# Side-chain swaps in a minibinder against Na(+)-translocating NADH-quinone reductase subunit F

The target is Na(+)-translocating NADH-quinone reductase subunit F from *Mesonia*, possibly a single domain of it.

Target sequence: MAFKKRTEKAISKLYIAFHKGELHPNCHCKCAVGNILNQADFWAGFSDNIGKGNLNYVGKVHQVLGRKYAGFTPQELLNIEVIFLKKLKYNSSRNGSYNQDDLFYGLEAVIKYLCQLDKQPNLLRIEELLDYQPKKTSLLV

Starting binder: GMSFEEKKKKAEELIEELKKRVGDNGDVMQAIELLNYTLKEMDDDDDEELLDKIIELMEEVLEDFQ

Modelled complex:
């Protein structure tokens, strides 16, 4: 397996959160990025609208200065979260309505992005990486 | 083009203009102070690429406050 260290660690954090019921899209500490950053929420300050994925001026300063968090730039962190939330069709009014299959497909999209970012193919099925078999195919468009 | 020292002086002027325009926005002001601290620690040509990026960012921010 040829994952970069940042990707191995990110998948491990997401795996643990997924199986422990600690992956919650409504909370910056417990969403995809929050869990990658050990349940931290400071990264939410990098954007005025996380769902759009644009850095605000605070985020742009951190990125210009070359700061990385868990091996990711501020923009890469926002991209991870945007991909996760878009796959879930996140809506703040869906308070607590995301089932385990929904979360699985969100993480599948994130892991595919991490592999593209590392320019390395994933040789394992996502079900194998996450030790989970979804009960139905979800075509979240 | 501009020398390293000329760029650093320009960056210092941009910092002062940013402080005037940003005012009491604490998060943005803290970010400006981080840029200012980084700028003051620059002392040779090895930092010129970073200096260029910092100047470009500050010019972008100032344009948005105009």

All structures and binding outcomes here are computed predictions, not measurements.

## Round 1: A31Q/T38E

Both swaps lie in binder helix 2, where Ala31 touches target Val58 and Val61, and Thr38 touches target Leu65. Introduced into the starting baseline, A31Q/T38E produces a large predicted loss in binding.

No reliable complex emerges. Longer, more polar side chains probably suit this hydrophobic surface poorly.

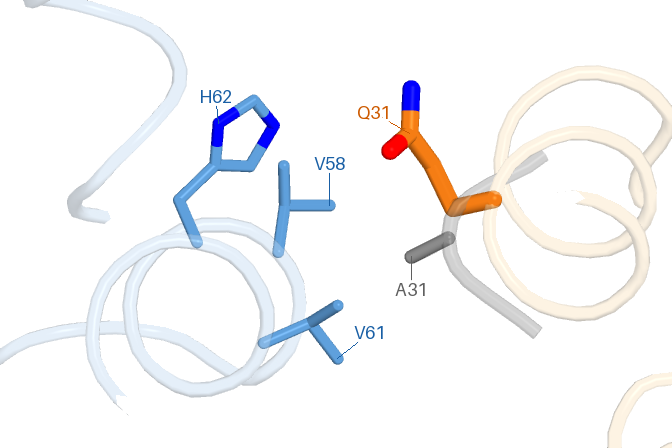
A31Q is laid onto the earlier pose near target Val58, Val61 and His62, with the old side chain gray, the new one orange and target residues blue. Only one of the repeated predictions is pictured each time, with dashes for its possible hydrogen bonds; the text follows the consensus of the predictions, so the two can differ.

## Round 2: D27N/Q30E/A31Q

In binder helix 2, Asp27 grazes target Val58, Gln30 has no steady partner, and Ala31 meets target Val58 and Val61. Versus the baseline, D27N/Q30E/A31Q is predicted to bind far worse.

The binder's placement is again uncertain. Both variants so far contain Gln31, suggesting crowding against the valines, although neither tests it alone.

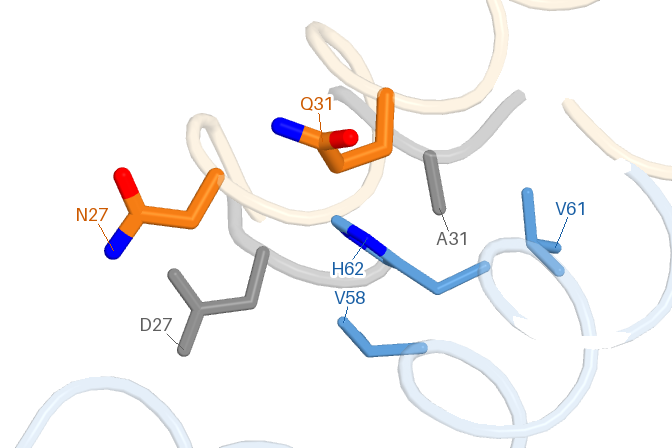
A31Q and D27N are overlaid on the earlier pose beside target Val58, Val61 and His62.

## Round 3: D27N/E48D/V61T

The binder's Asp27 brushes target Val58. In its helix 3, Glu48 makes no lasting contact and Val61 rests against target Tyr57. For predicted binding, D27N/E48D/V61T is inconsequential, and the baseline stays.

Asn27 still only brushes Val58, while Thr61, shaped much like valine, keeps the tyrosine contact. Binder Val28 now reaches Tyr57, but binder Asp64 loses its hydrogen bond to that residue and Glu60 its salt bridge to target Lys60. These changes may offset one another.

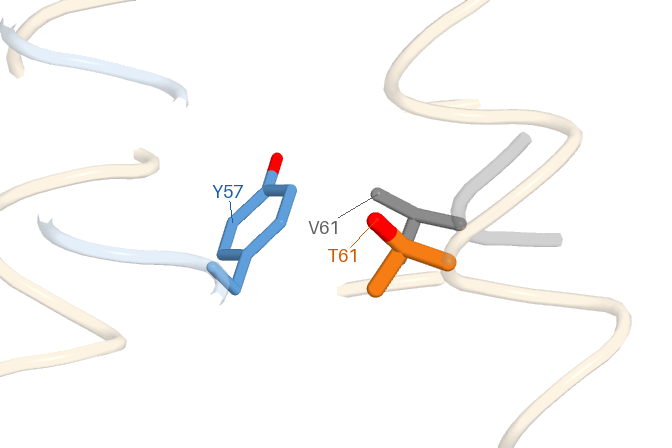
V61T is shown beside target Tyr57.

## Round 4: D27N/V28A/D43E

Binder Asp27 and Val28 both lie at the fringe of target Val58, while Asp43, in a loop, has no steady partner. The D27N/V28A/D43E variant is predicted to bind far more tightly and becomes the baseline.

Asn27 now contacts target Asn56 and Val58 and hydrogen-bonds to the backbone of Tyr57 and Val58. Binder Ala28 and Ala31 both meet Tyr57, and Glu43 stays uninvolved. Target Val61 exchanges binder Ala31 for Leu34, and binder Leu35 leaves target Leu65.

An amide can both donate and accept hydrogen bonds, which suits exposed backbone. Asn27 formed no such bonds in round 3, so the smaller Ala28 may let it settle into position.

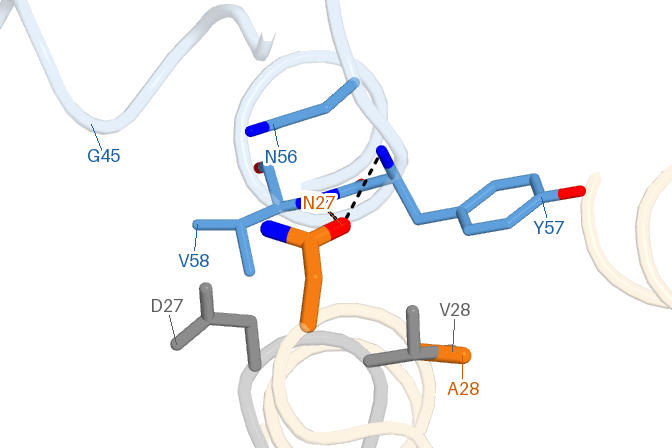
D27N and V28A are shown near target Gly45, Asn56, Tyr57 and Val58, with the old binder laid onto the new pose.

## Round 5: L34S/V61S

Binder Leu34 covers target Val61, and the binder's own Val61 meets target Tyr57. Introduced into the baseline, L34S/V61S produces a large loss in computed binding.

The model finds no convincing pose. Two small, polar serines probably leave too little hydrophobic surface on the binder's contact helices.

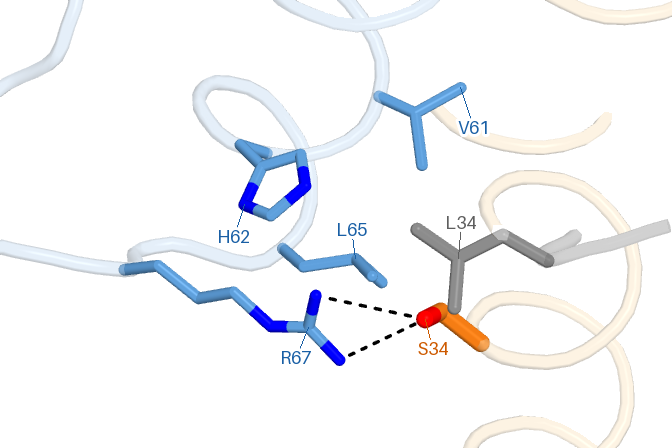
L34S is shown with target Val61, His62, Leu65 and Arg67.

## Round 6: A28S/L35N/L57M

Binder Ala28 touches target Tyr57, Leu35 touches target Val61, and Leu57 spans target Lys60, Val61 and Val64. Versus the baseline, A28S/L35N/L57M is expected to bind much worse.

No dependable contacts can be read. Serine and asparagine bring polar groups to nonpolar contacts, and methionine is more flexible than leucine, so any of the three could contribute.

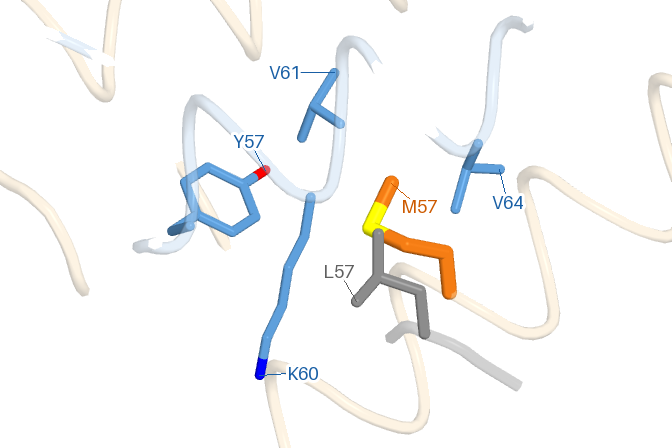
L57M is shown among target Tyr57, Lys60, Val61 and Val64.

## Round 7: L57I/F65N

In binder helix 3, Leu57 lies across target Lys60, Val61 and Val64, and Phe65 leans on target Tyr57. For predicted binding, L57I/F65N is very harmful.

The complex is not confidently modelled. Asparagine removes an aromatic partner for the tyrosine, and isoleucine, branching nearer the backbone, may not reproduce leucine's fit.

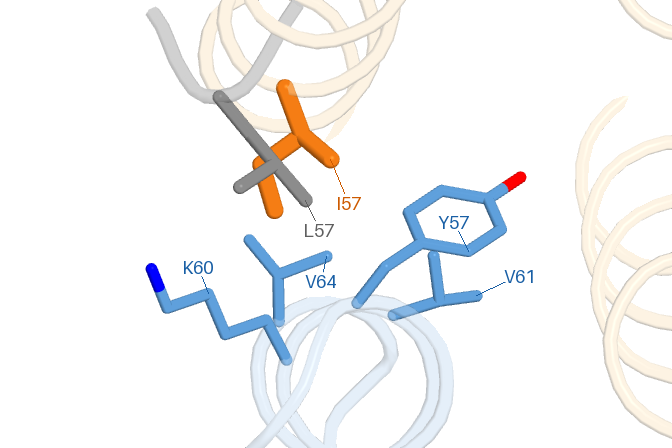
L57I is shown with target Tyr57, Lys60, Val61 and Val64.

## Round 8: L34I/V61A/D64R

Binder Leu34 contacts target Val61, while binder Val61 and Asp64 contact target Tyr57, the aspartate through a hydrogen bond. The L34I/V61A/D64R variant is predicted to bind far less tightly than the baseline.

Ile34 shifts to target Leu65 and Arg67. Ala61 still meets Tyr57, but Arg64 only skims it and target Asp48. Binder Ala31 gains target Val61 and Leu57 gains Tyr57, yet Asn27 loses its backbone hydrogen bonds and its Asn56 contact. Losing polar anchors on both helices plausibly outweighs the added packing.

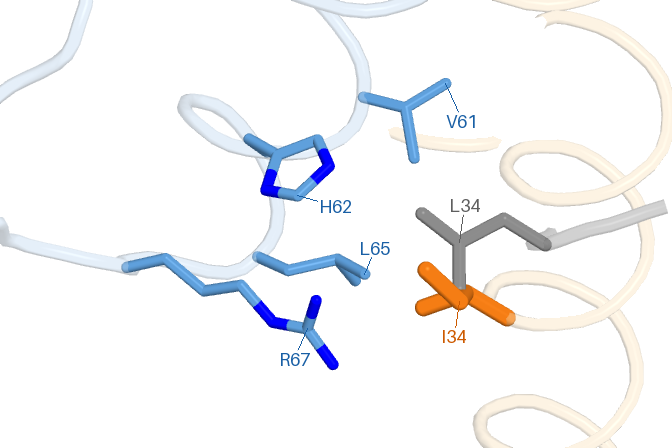
L34I is shown near target Val61, His62, Leu65 and Arg67.

## Round 9: N27L/A31N/E60F

Binder Asn27 bonds to the target backbone, Ala31 nestles against target Tyr57 and Val58, and Glu60 pairs with target Lys60. Introduced into the baseline, N27L/A31N/E60F produces a steep drop in predicted binding.

No trustworthy pose remains. Leucine's side chain cannot hydrogen-bond, phenylalanine cannot form a salt bridge, and asparagine may crowd the alanine site.

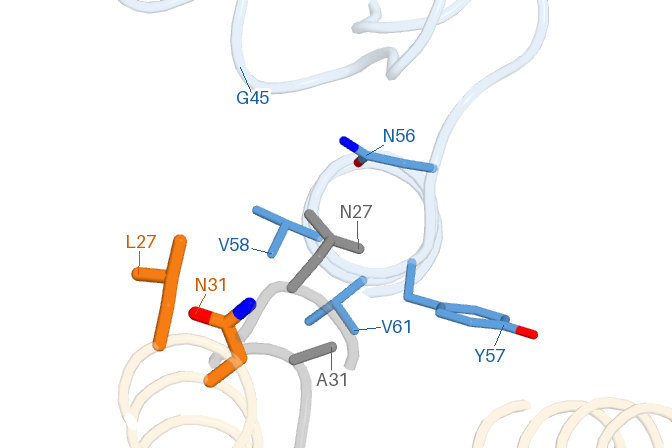
N27L and A31N are laid onto the earlier pose near target Gly45, Asn56, Tyr57, Val58 and Val61.

## Round 10: A31D/L34E/F65K

These binder positions all make nonpolar contacts: Ala31 with target Tyr57 and Val58, Leu34 with target Val61, and Phe65 with Tyr57. Versus the baseline, A31D/L34E/F65K binds far worse in the prediction.

The docking becomes uncertain, probably because burying three charges on this surface would strip them of water with little compensation.

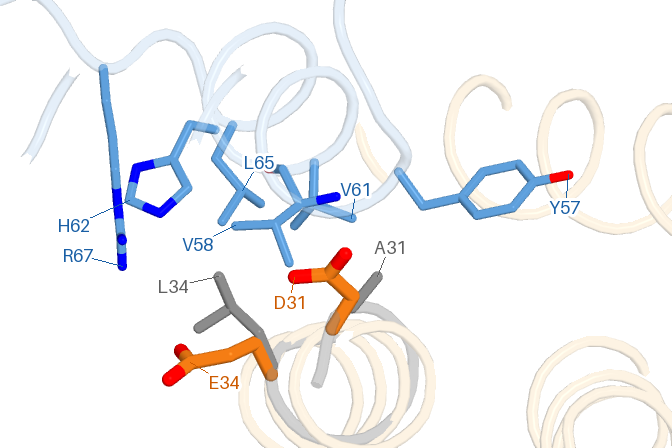
A31D and L34E are overlaid on the earlier pose with target Tyr57, Val58, Val61, His62, Leu65 and Arg67.

## Round 11: A31R/L50F/I54A

Binder Ala31 sits against target Tyr57 and Val58. In helix 3, Leu50 contacts target Val64 and Leu65, which Ile54 only grazes. For modelled binding, A31R/L50F/I54A is strongly detrimental.

No arrangement is well supported. Arginine fits the pattern of larger residues faring poorly at position 31, though the other swaps could also disturb helix 3.

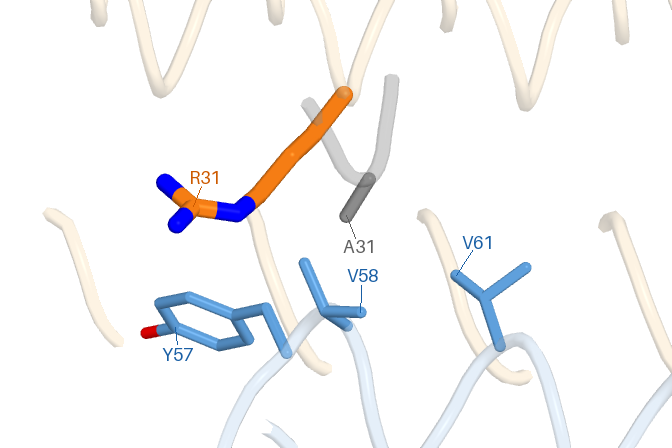
A31R is placed on the earlier pose beside target Tyr57, Val58 and Val61.

## Round 12: E60R/D64S

Binder Glu60 forms a salt bridge with target Lys60, and Asp64 hydrogen-bonds to target Tyr57. The E60R/D64S variant is expected to bind much less tightly than the baseline.

Its position on the target is unresolved. Arginine may repel the lysine, and serine may be too short to reach the tyrosine.

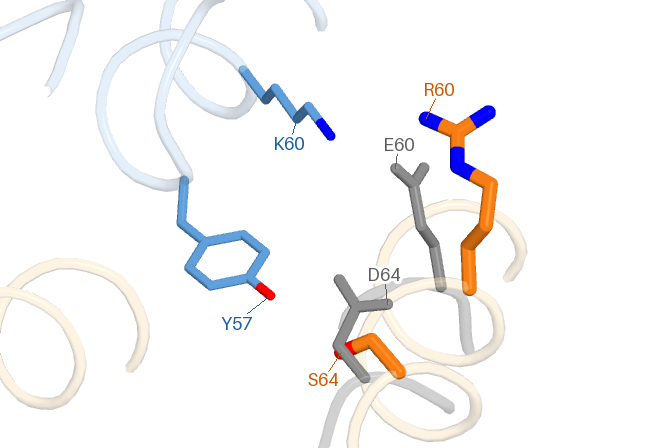
D64S and E60R are laid onto the earlier pose near target Tyr57 and Lys60.

## Round 13: N27I/D64L

Binder Asn27 hydrogen-bonds to the backbone of target Tyr57 and Val58, and Asp64 also bonds to Tyr57. Introduced into the baseline, N27I/D64L produces a large predicted loss in binding.

The model cannot place the binder reliably. Neither new side chain can hydrogen-bond, suggesting that extra hydrophobic surface cannot replace both anchors.

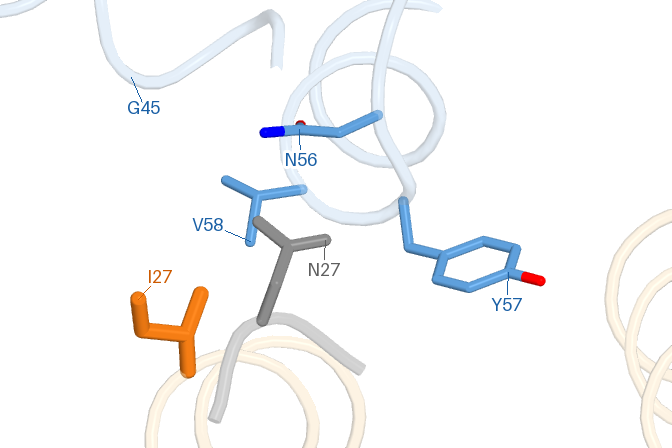
N27I is overlaid on the earlier pose with target Gly45, Asn56, Tyr57 and Val58.

## Round 14: K19E/V61T

Lys19, in binder helix 1, has no steady target contact, and binder Val61 adjoins target Tyr57. Versus the baseline, K19E/V61T is predicted to bind worse.

Glu19 remains uninvolved and Thr61 keeps Tyr57. Binder Ala31 and Leu35 regain target Val61 and Leu65 respectively, while Asn27 loses its backbone bonds and Asn56 contact. That loss may account for the decline, but the contacts do not reveal why these swaps cause it.

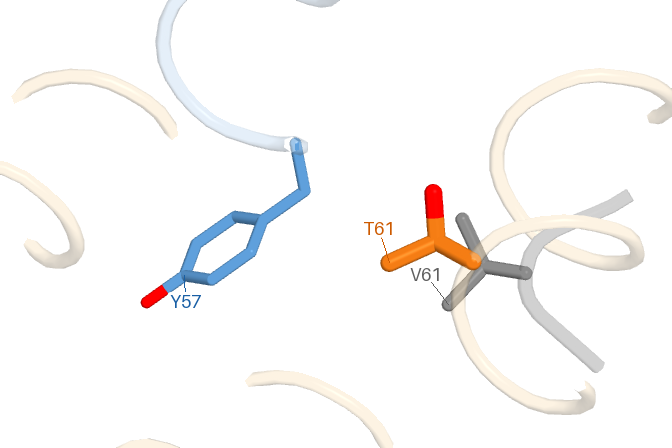
V61T is shown next to target Tyr57.

## Round 15: L34I/V61T

Binder Leu34 lies against target Val61, and binder Val61 against target Tyr57. For predicted binding, L34I/V61T is beneficial, and it becomes the baseline.

Both new residues keep those partners, and Asn27 retains its hydrogen bonds. Binder Glu60 loses its salt bridge to target Lys60, which therefore seems dispensable. The contacts do not explain the gain. Each swap also appeared in a poorer variant, so their value probably depends on context.

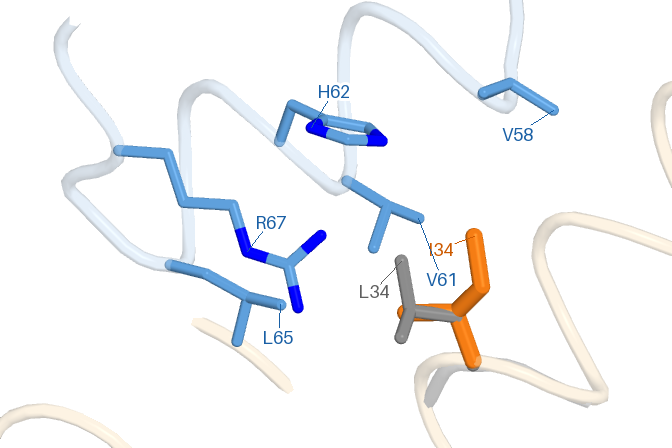
L34I is shown with target Val58, Val61, His62, Leu65 and Arg67.

## Round 16: L35I/N36R

In binder helix 2, Leu35 touches target Val61 and Asn36 has no regular partner. The L35I/N36R variant is predicted to bind about as tightly as the baseline, which is retained.

Ile35 preserves the hydrophobic contact and Arg36 does not engage the target, consistent with little change.

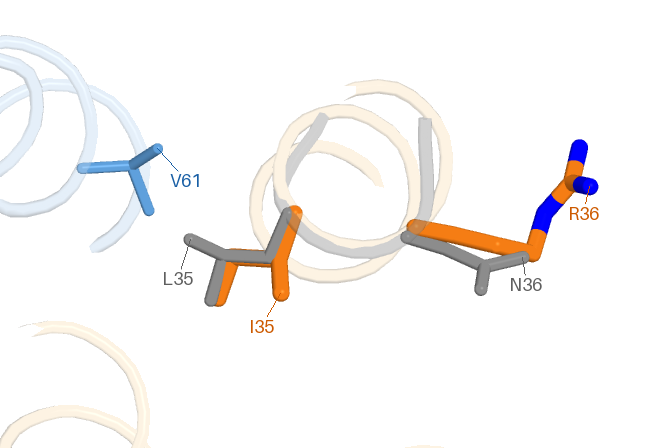
L35I and N36R are shown with target Val61.

## What the predictions favor

The best design comes from round 15. It carries D27N/V28A/L34I/D43E/V61T and is predicted, with a confidently modelled interface, to bind far better than the starting binder.

Final binder: GMSFEEKKKKAEELIEELKKRVGDNGNAMQAIEILNYTLKEMEDDDDEELLDKIIELMEETLEDFQ

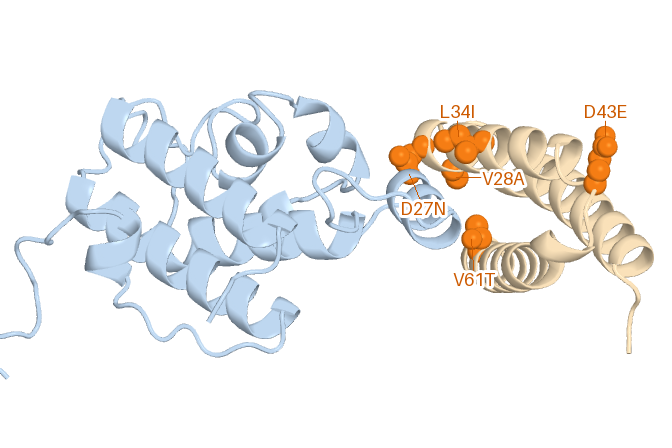
The whole final complex shows the target in pale blue, the binder in pale orange and side chains that differ from the start as orange spheres.

The predictions favor a compact hydrophobic face held by two polar anchors, although every round combines swaps and single-residue preferences remain inferences. Binder Asn27 supplies an amide for the backbone of target Tyr57 and Val58, and Asp64 supplies a hydrogen bond to Tyr57. Around that tyrosine, the binder does best with small alanines at 28 and 31, threonine at 61 alongside the Ile34 swap, and aromatic Phe65.

Along the target helix, aliphatic binder residues are favored: Ile34 and leucine or isoleucine at 35 against Val61, Leu50 against Val64 and Leu65, and Leu57 across Lys60, Val61 and Val64. Binder Gln30 and Thr38 add contacts with target Val58 and Leu65 respectively.

The models argue against larger polar or charged residues at binder position 31, serine or glutamate at 34, hydrophobic replacements for the anchors, and arginine at 60 or 64.